# Fitting a minibinder to a DUF6188 family protein

A site that mixes nonpolar side chains, hydroxyl groups and charges of both signs poses a problem of balance: a binder must cover its oily patches while compensating any polar group that it takes out of water. Here the site belongs to a DUF6188 family protein from Variovorax, and the partner is an 82-residue minibinder that meets it mainly with β-strands.

Target sequence: MVSVPTEPVSQVVFVHDYFQVVFHGDCFSFYGPVEVRNDDRELTQGRPGFCDALVELIGERATSVVVGDDGELTIAFSSGAGLRARPGPPDVGPEAWLFNGPSRQIVGSACC

Starting binder sequence: SNAFVKNVFSNPSLGIDILLFAREAEDEKGRRVMYMSLIVVGKDLPTEEARRMAREAVEIARRIARERGAEPKIRVRYVPLI

Co-folded model of the target and the binder:
Amino acid sequence: MVSVPTEPVSQVVFVHDYFQVVFHGDCFSFYGPVEVRNDDRELTQGRPGFCDALVELIGERATSVVVGDDGELTIAFSSGAGLRARPGPPDVGPEAWLFNGPSRQIVGSACC
Amino acid sequence: SNAFVKNVFSNPSLGIDILLFAREAEDEKGRRVMYMSLIVVGKDLPTEEARRMAREAVEIARRIARERGAEPKIRVRYVPLI
């Protein structure tokens, strides 16, 4: 079970081959494919505007975090924005996403 | 399922956890392979302690793959917490 962060997004961290969305003390790391929805845009990782859409989440509050049976992670924000991490195709690494939450909660999902 | 996640090493005193992400597959010759990423989570990584824990976790991952009859393909990631 992934706890819904109680603080707004404080930062987005881009690393060489993954990125993180940080809610002060809670952190989501995304290694596999991600889609972000903001206003009239739905953008997939690697497409123009994706990183800008992630930056626009700074200051947003999560209203829900859902983990599907297939390991898909969906985060909804109070503004109506959304973030979705899907299991990746077989040619990427096995890690899809990881959550580090309160009280040393650690939850992750692998790509099929 | 051909994929799983397991916490294979936890050290609360050092604030380090190591997660194994794994997916079973076959190579082009039909041989069983297990693609494995060990993700080391903690503050101020990497540290010498984290490297030692990672080396031990690699041996755990190798054992897991061999018990399933698969050739391990292992990588290690250090993911510092902010």

All structures are computed, and every effect on binding is a prediction drawn from them rather than a measurement.

At the start, binder Phe21 lies against target Pro94, Glu95, Leu98 and the stretch from Gly108 to Ala110. Binder Ser37, Arg75 and Arg77 converge on target Glu95, while binder Asp17 pairs with target Arg104. Substitutions always refer to the binder, and each variant is made from the current lead, the best design so far.

## p.Leu19Ile, p.Arg23Glu and p.Arg77Thr

The predicted affinity of this variant, set against the starting design, comes out far behind. In the lead, Arg23 hydrogen-bonds to the target backbone at Pro90 and Val92, and Arg77 forms salt bridges with target Asp17 and Glu95. The variant cannot be placed reliably. Losing the arginines is a plausible cause, although the substitutions are not separated here.

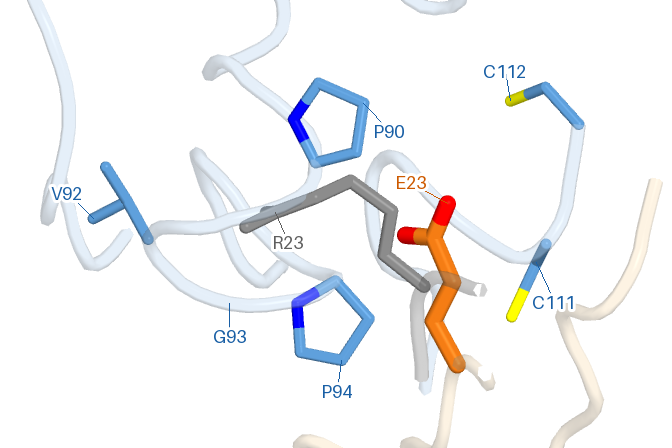
Binder p.Arg23Glu near target Pro90, Val92 and Cys112, with the old side chain gray, the new one orange and target residues blue. In every panel, a dashed line is a polar contact in that particular model; the text follows the consensus of the predictions, so the two can differ.

## p.Ile39Pro

If p.Ile39Pro is tested, it should come out far behind the current lead. Ile39, in the binder's third strand, rests against target Tyr31 and Glu95, whereas proline only grazes Glu95 and Leu98. Proline lacks a backbone amide hydrogen and probably distorts the strand, which would explain why contacts also rearrange elsewhere.

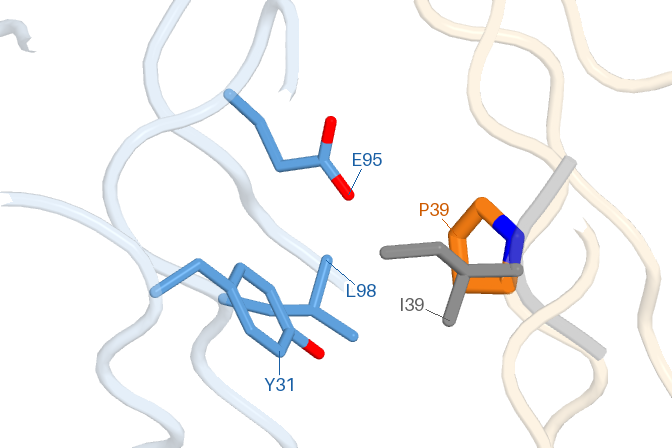
Binder p.Ile39Pro beside target Tyr31, Glu95 and Leu98.

## p.Phe21His, p.Ala22Glu and p.Ile39Val

Relative to the current lead, these substitutions are predicted to weaken the association greatly. Histidine makes the broad Phe21 contact more polar, glutamate adds charge at a position barely in contact, and valine shortens the side chain facing target Tyr31. No dependable complex emerges, and the blame cannot be divided.

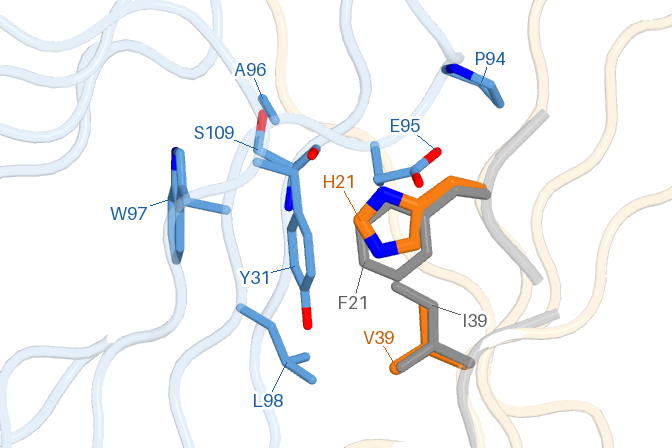
Binder p.Phe21His and p.Ile39Val, laid onto the earlier design's pose, near target Tyr31, Pro94, Glu95 and Leu98.

## p.Ile16Leu, p.Met36Tyr and p.Leu81Met

This variant's modelled affinity sinks below that of the current lead. Binder positions 16 and 36 remain marginal to the interface, and Met81, in the terminal loop, keeps leucine's contact with target Asn100. The cost may be indirect, since binder Phe21 loses target Leu98 and binder Val5 loses target Gly108.

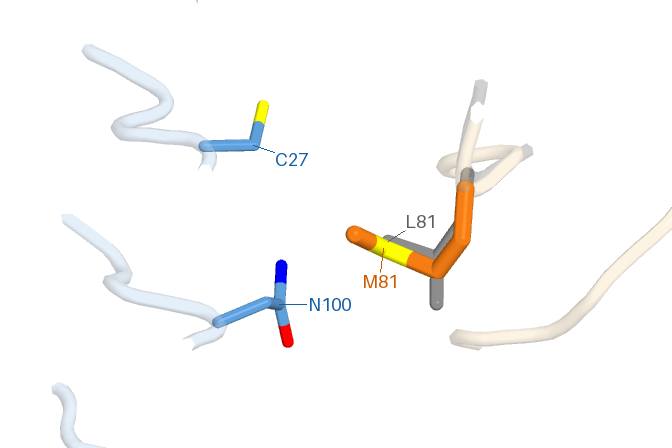
Binder p.Leu81Met beside target Cys27 and Asn100.

## p.Leu19Ile, p.Val79Gln and p.Ile82Val

It seems from the prediction that this variant binds more strongly than the current lead, and all three substitutions are carried forward. In the fourth strand, Gln79 retains valine's packing against target Tyr18 and adds hydrogen bonds to target Ser29 and Tyr31, whose hydroxyls suit an amide.

Ile19 reaches target Leu98 as well as Ile106, and the binder's last residue moves from target Gln11 to Val13. Binder Phe21 also gains target Trp97, and Arg77 gains target Tyr18. The hydrogen bonds are an attractive explanation, but this variant alone cannot assign the credit.

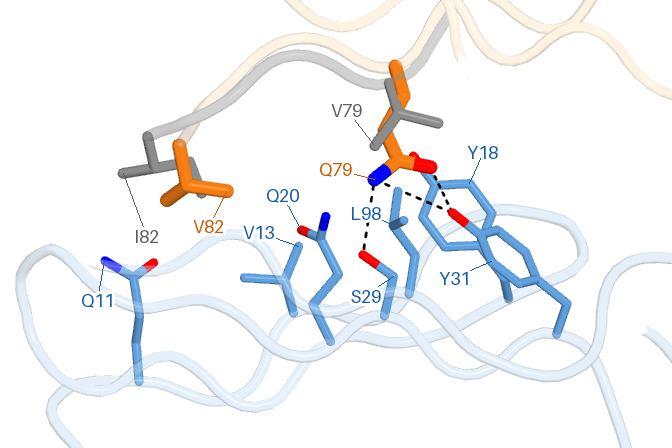
Binder p.Val79Gln and p.Ile82Val with target Gln11, Val13, Tyr18, Ser29 and Tyr31.

## p.Ser1Tyr, p.Asp17Val and p.Ser37Lys

Carrying these substitutions, the binder is expected to attach far less firmly. Valine cannot reproduce the salt bridge from binder Asp17 to target Arg104. Lysine might attract target Glu95, but may be too long for the space where Ser37 hydrogen-bonds to it. With the variant's position uncertain, both explanations remain tentative.

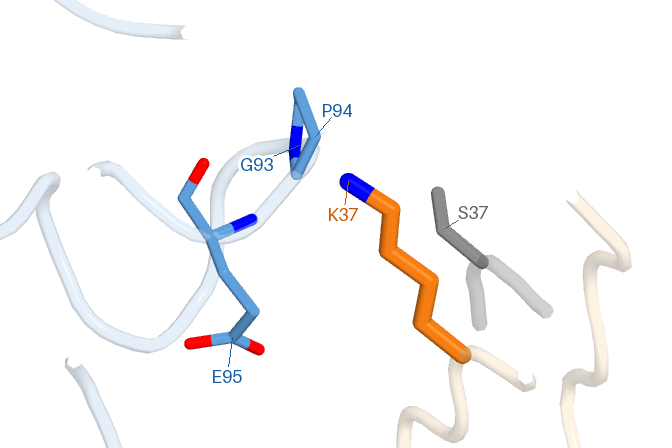
Binder p.Ser37Lys near target Gly93, Pro94 and Glu95.

## p.Ala22Phe

The computed affinity of the p.Ala22Phe variant comes out behind that of the current lead. Like alanine, the ring only brushes target Pro94 and Ala110 from the second strand, and neighboring Phe21 loses target Trp97. The extra bulk apparently disturbs existing packing without supplying its own.

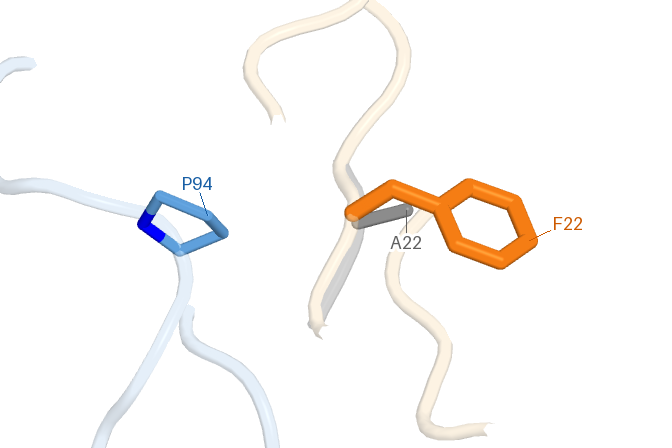
Binder p.Ala22Phe beside target Pro94.

## p.Phe21Tyr

If p.Phe21Tyr is tested, it should fall far behind the current lead. Phe21 is surrounded by target Pro94, Glu95, Trp97, Leu98 and Gly108 through Ala110, and adding just a hydroxyl leaves no credible binding arrangement. The pocket probably lacks either room or a hydrogen-bond partner for that group.

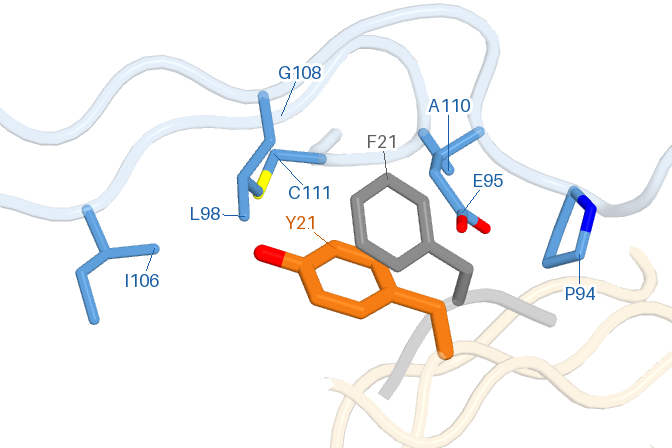
Binder p.Phe21Tyr among target Pro94, Glu95, Leu98, Gly108 and Ala110.

## p.Ala22Leu, p.Tyr35Thr and p.Val41Ala

Relative to the current lead, this combination weakens the predicted association. Thr35 settles against target Pro94, but Leu22 stays peripheral and Ala41 gives up a faint contact with target Leu98. Binder Ala3 also loses target Cys112, and Phe21 loses target Gly108. These losses may outweigh the new contacts.

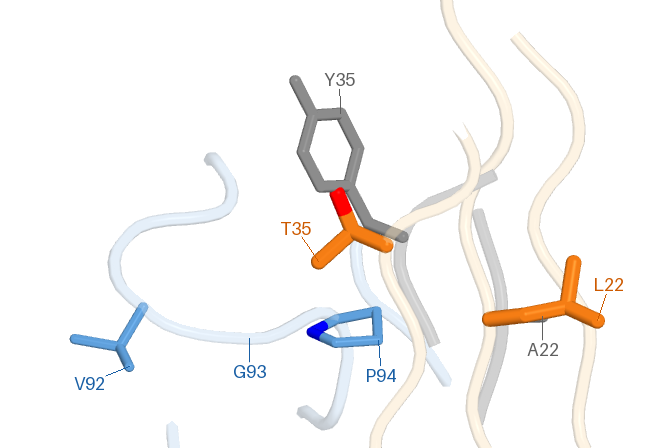
Binder p.Ala22Leu and p.Tyr35Thr near target Val92, Gly93 and Pro94.

## p.Phe21Ser

The p.Phe21Ser variant's affinity is expected to sink far below that of the current lead. Serine is too small to span the space between target Pro94, Leu98 and Ala110, and no convincing complex forms. Together with the tyrosine result, this suggests a pocket selective for both size and nonpolar character.

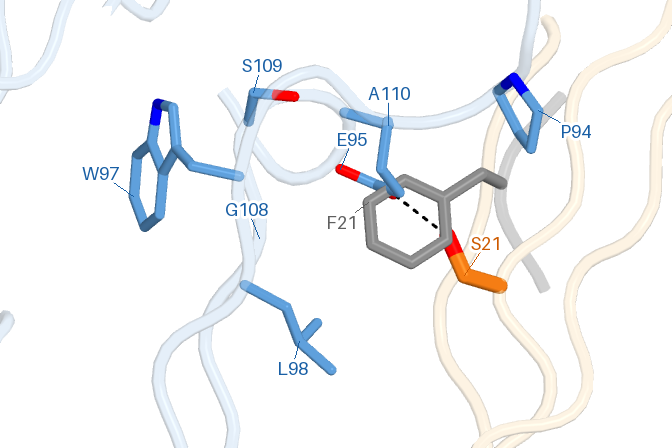
Binder p.Phe21Ser among target Pro94, Trp97, Leu98 and Ala110.

## p.Val41Leu

The p.Val41Leu variant appears, as modelled, to bind more strongly than the current lead, and it becomes the new lead. Valine in the third strand scarcely reaches target Leu98 and Asn100, whereas the longer leucine packs against Leu98. Binder Ile19 gives up its own Leu98 contact, so this nonpolar patch seems better served from position 41.

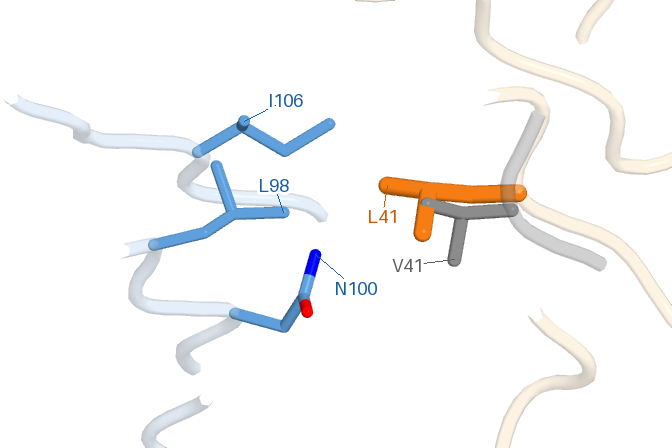
Binder p.Val41Leu with target Leu98, Asn100 and Ile106.

## p.Asp17Glu, p.Ile19Val and p.Ala22Leu

With these substitutions, the binder is predicted to attach less firmly. Glu17 preserves the salt bridge to target Arg104, Val19 still meets target Ile106, and Leu22 remains marginal. These local contacts do not explain the decline, though binder Ala3 and Val5 lose target Cys112 and Ala110, respectively.

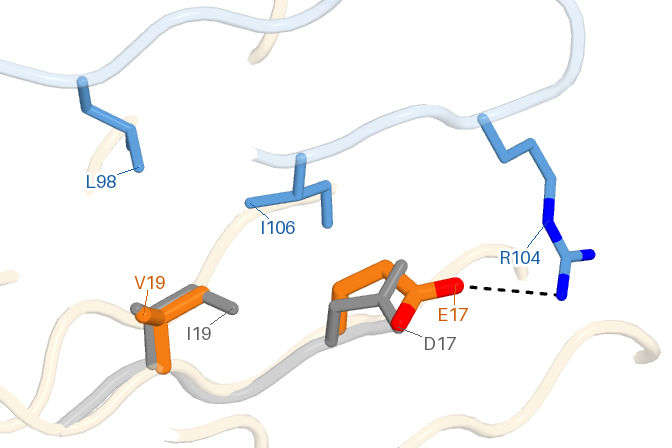
Binder p.Asp17Glu and p.Ile19Val near target Leu98, Arg104 and Ile106.

## p.Ile16Val, p.Arg23Met and p.Arg75Pro

Set against the current lead, this variant's predicted affinity comes out far behind. Methionine removes a charge beside target Pro90 and Cys112, while proline removes the Arg75 salt bridge to target Glu95 and may disrupt the fourth strand. No reliable placement is found, so the individual effects remain unresolved.

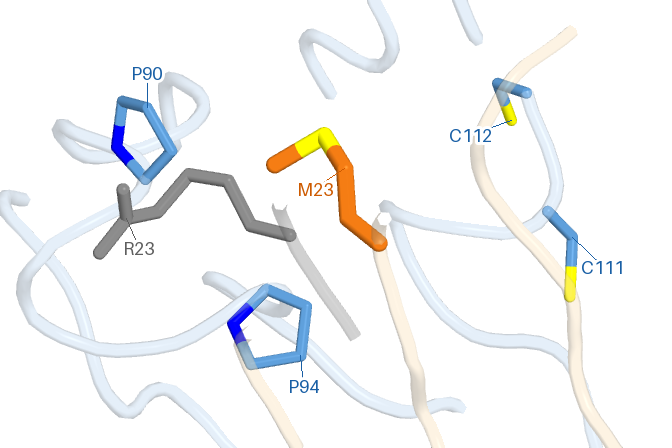
Binder p.Arg23Met near target Pro90, Pro94, Cys111 and Cys112.

## p.Gln79Ile

If p.Gln79Ile is tested, it should trail the current lead by a wide margin. Isoleucine keeps the contact with target Tyr18 but loses the packing against Tyr31 and the hydrogen bonds to Ser29 and Tyr31. Binder Arg77 also slips off target Tyr18. This isolated substitution supports the inference that glutamine's amide contributes to the earlier gain.

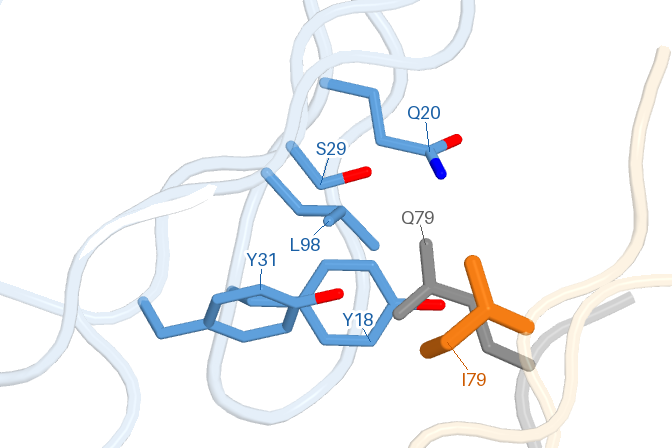
Binder p.Gln79Ile with target Tyr18, Ser29 and Tyr31.

## p.Ala22Asp

Relative to the current lead, p.Ala22Asp weakens the modelled association. Aspartate makes only glancing contacts, while binder Ala3 and Val5 lose packing against the target's C-terminal stretch. Aspartate is a poor strand former and may unsettle the binder's sheet.

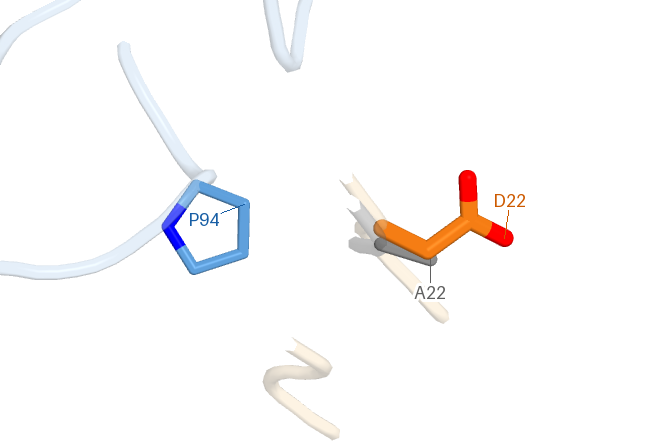
Binder p.Ala22Asp beside target Pro94.

## p.Pro12Tyr, p.Ile19Phe and p.Phe21Arg

This variant's computed affinity drops far below that of the current lead. Arg21 trades the ring's extensive packing for a salt bridge with target Glu95, and the binder shifts position. Phe19 retains target Ile106, while Tyr12 finds no stable partner. The lost ring is the likeliest cause, given the single substitutions at position 21.

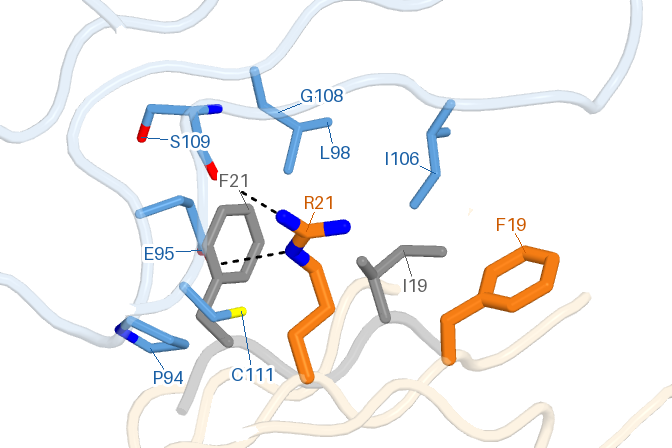
Binder p.Phe21Arg and p.Ile19Phe near target Pro94, Glu95, Leu98 and Ile106.

## p.Pro12Glu

The prediction suggests that the p.Pro12Glu variant binds about as strongly as the current lead, which stays unchanged. Glutamate in this loop lies against target Arg104, which proline only skims. No salt bridge appears, however, and the closer approach brings no evident benefit.

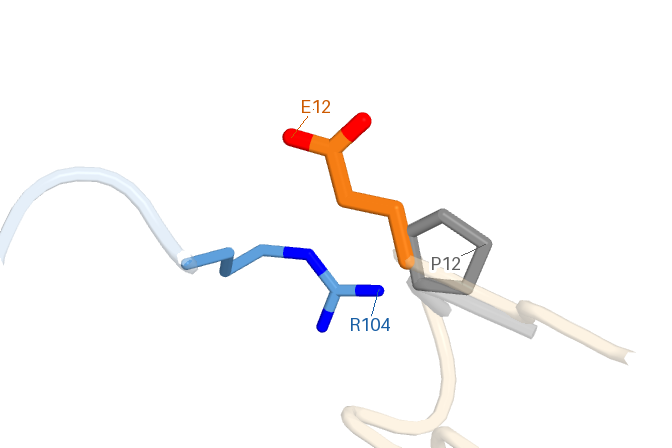
Binder p.Pro12Glu beside target Arg104.

## p.Arg23Lys

Carrying p.Arg23Lys, the binder is expected to attach less firmly. Lysine keeps target Pro90 but exchanges Cys112 for Cys111, and binder Ala3 loses Cys112 too. Because the charge is conserved, arginine's reach or flat guanidinium group probably matters here.

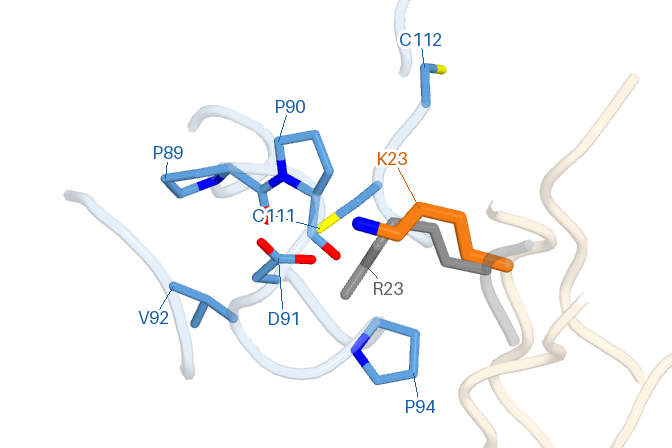
Binder p.Arg23Lys near target Pro90, Cys111 and Cys112.

## p.Ala22Pro

The predicted affinity of the p.Ala22Pro variant comes out far behind that of the current lead. Proline itself hardly meets the target, yet binder Ala3 and Arg23 find new partners, and Val5 loses target Ser109 and Ala110. A distorted backbone between Phe21 and Arg23 would account for such widespread changes.

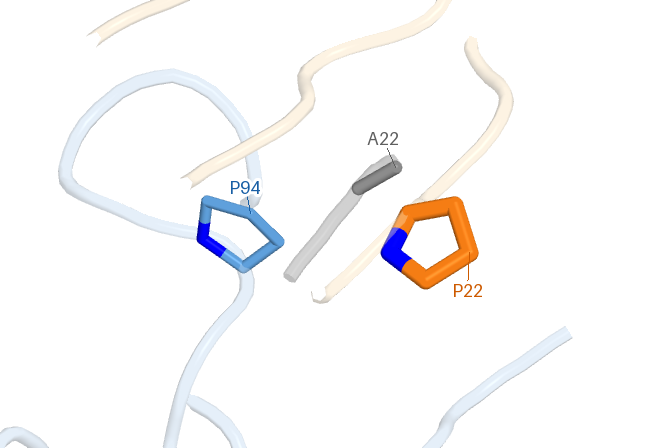
Binder p.Ala22Pro beside target Pro94.

## The resulting design

The best design overall carries p.Leu19Ile, p.Val41Leu, p.Val79Gln and p.Ile82Val. Its interface is modelled with confidence, and it is predicted to bind far better than the starting design.

Final binder sequence: SNAFVKNVFSNPSLGIDIILFAREAEDEKGRRVMYMSLIVLGKDLPTEEARRMAREAVEIARRIARERGAEPKIRVRYQPLV

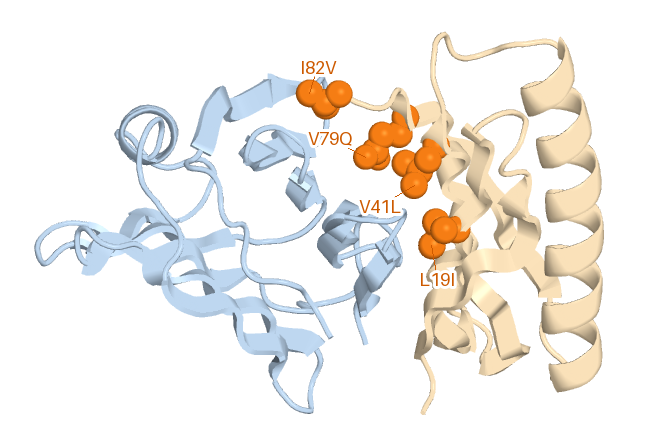
The whole final complex, with the target pale blue, the binder pale orange and side chains that differ from the start as orange spheres.

## What this target wants from a binder

The predictions favor a closely fitted nonpolar center. Binder position 21 calls for phenylalanine, supported by leucine at 41 against target Leu98. Binder Ile19 covers target Ile106, while Ala3 and Val5 follow the target's C-terminal stretch, making contacts that many poorer variants lose.

Around that center, the predictions favor matched polar groups: glutamine at 79 for target Ser29 and Tyr31, and arginine at 23 beside target Pro90 and Cys112. The best design also keeps binder Ser37, Arg75 and Arg77 around target Glu95, and binder Asp17 opposite target Arg104, although these are only ever changed alongside other positions.

The substitutions to avoid, by the same predictions, are proline within the strands, polar or charged residues at 21, a nonpolar replacement such as isoleucine at 79, and bulky or acidic replacements for Ala22, which matters despite scarcely touching the target.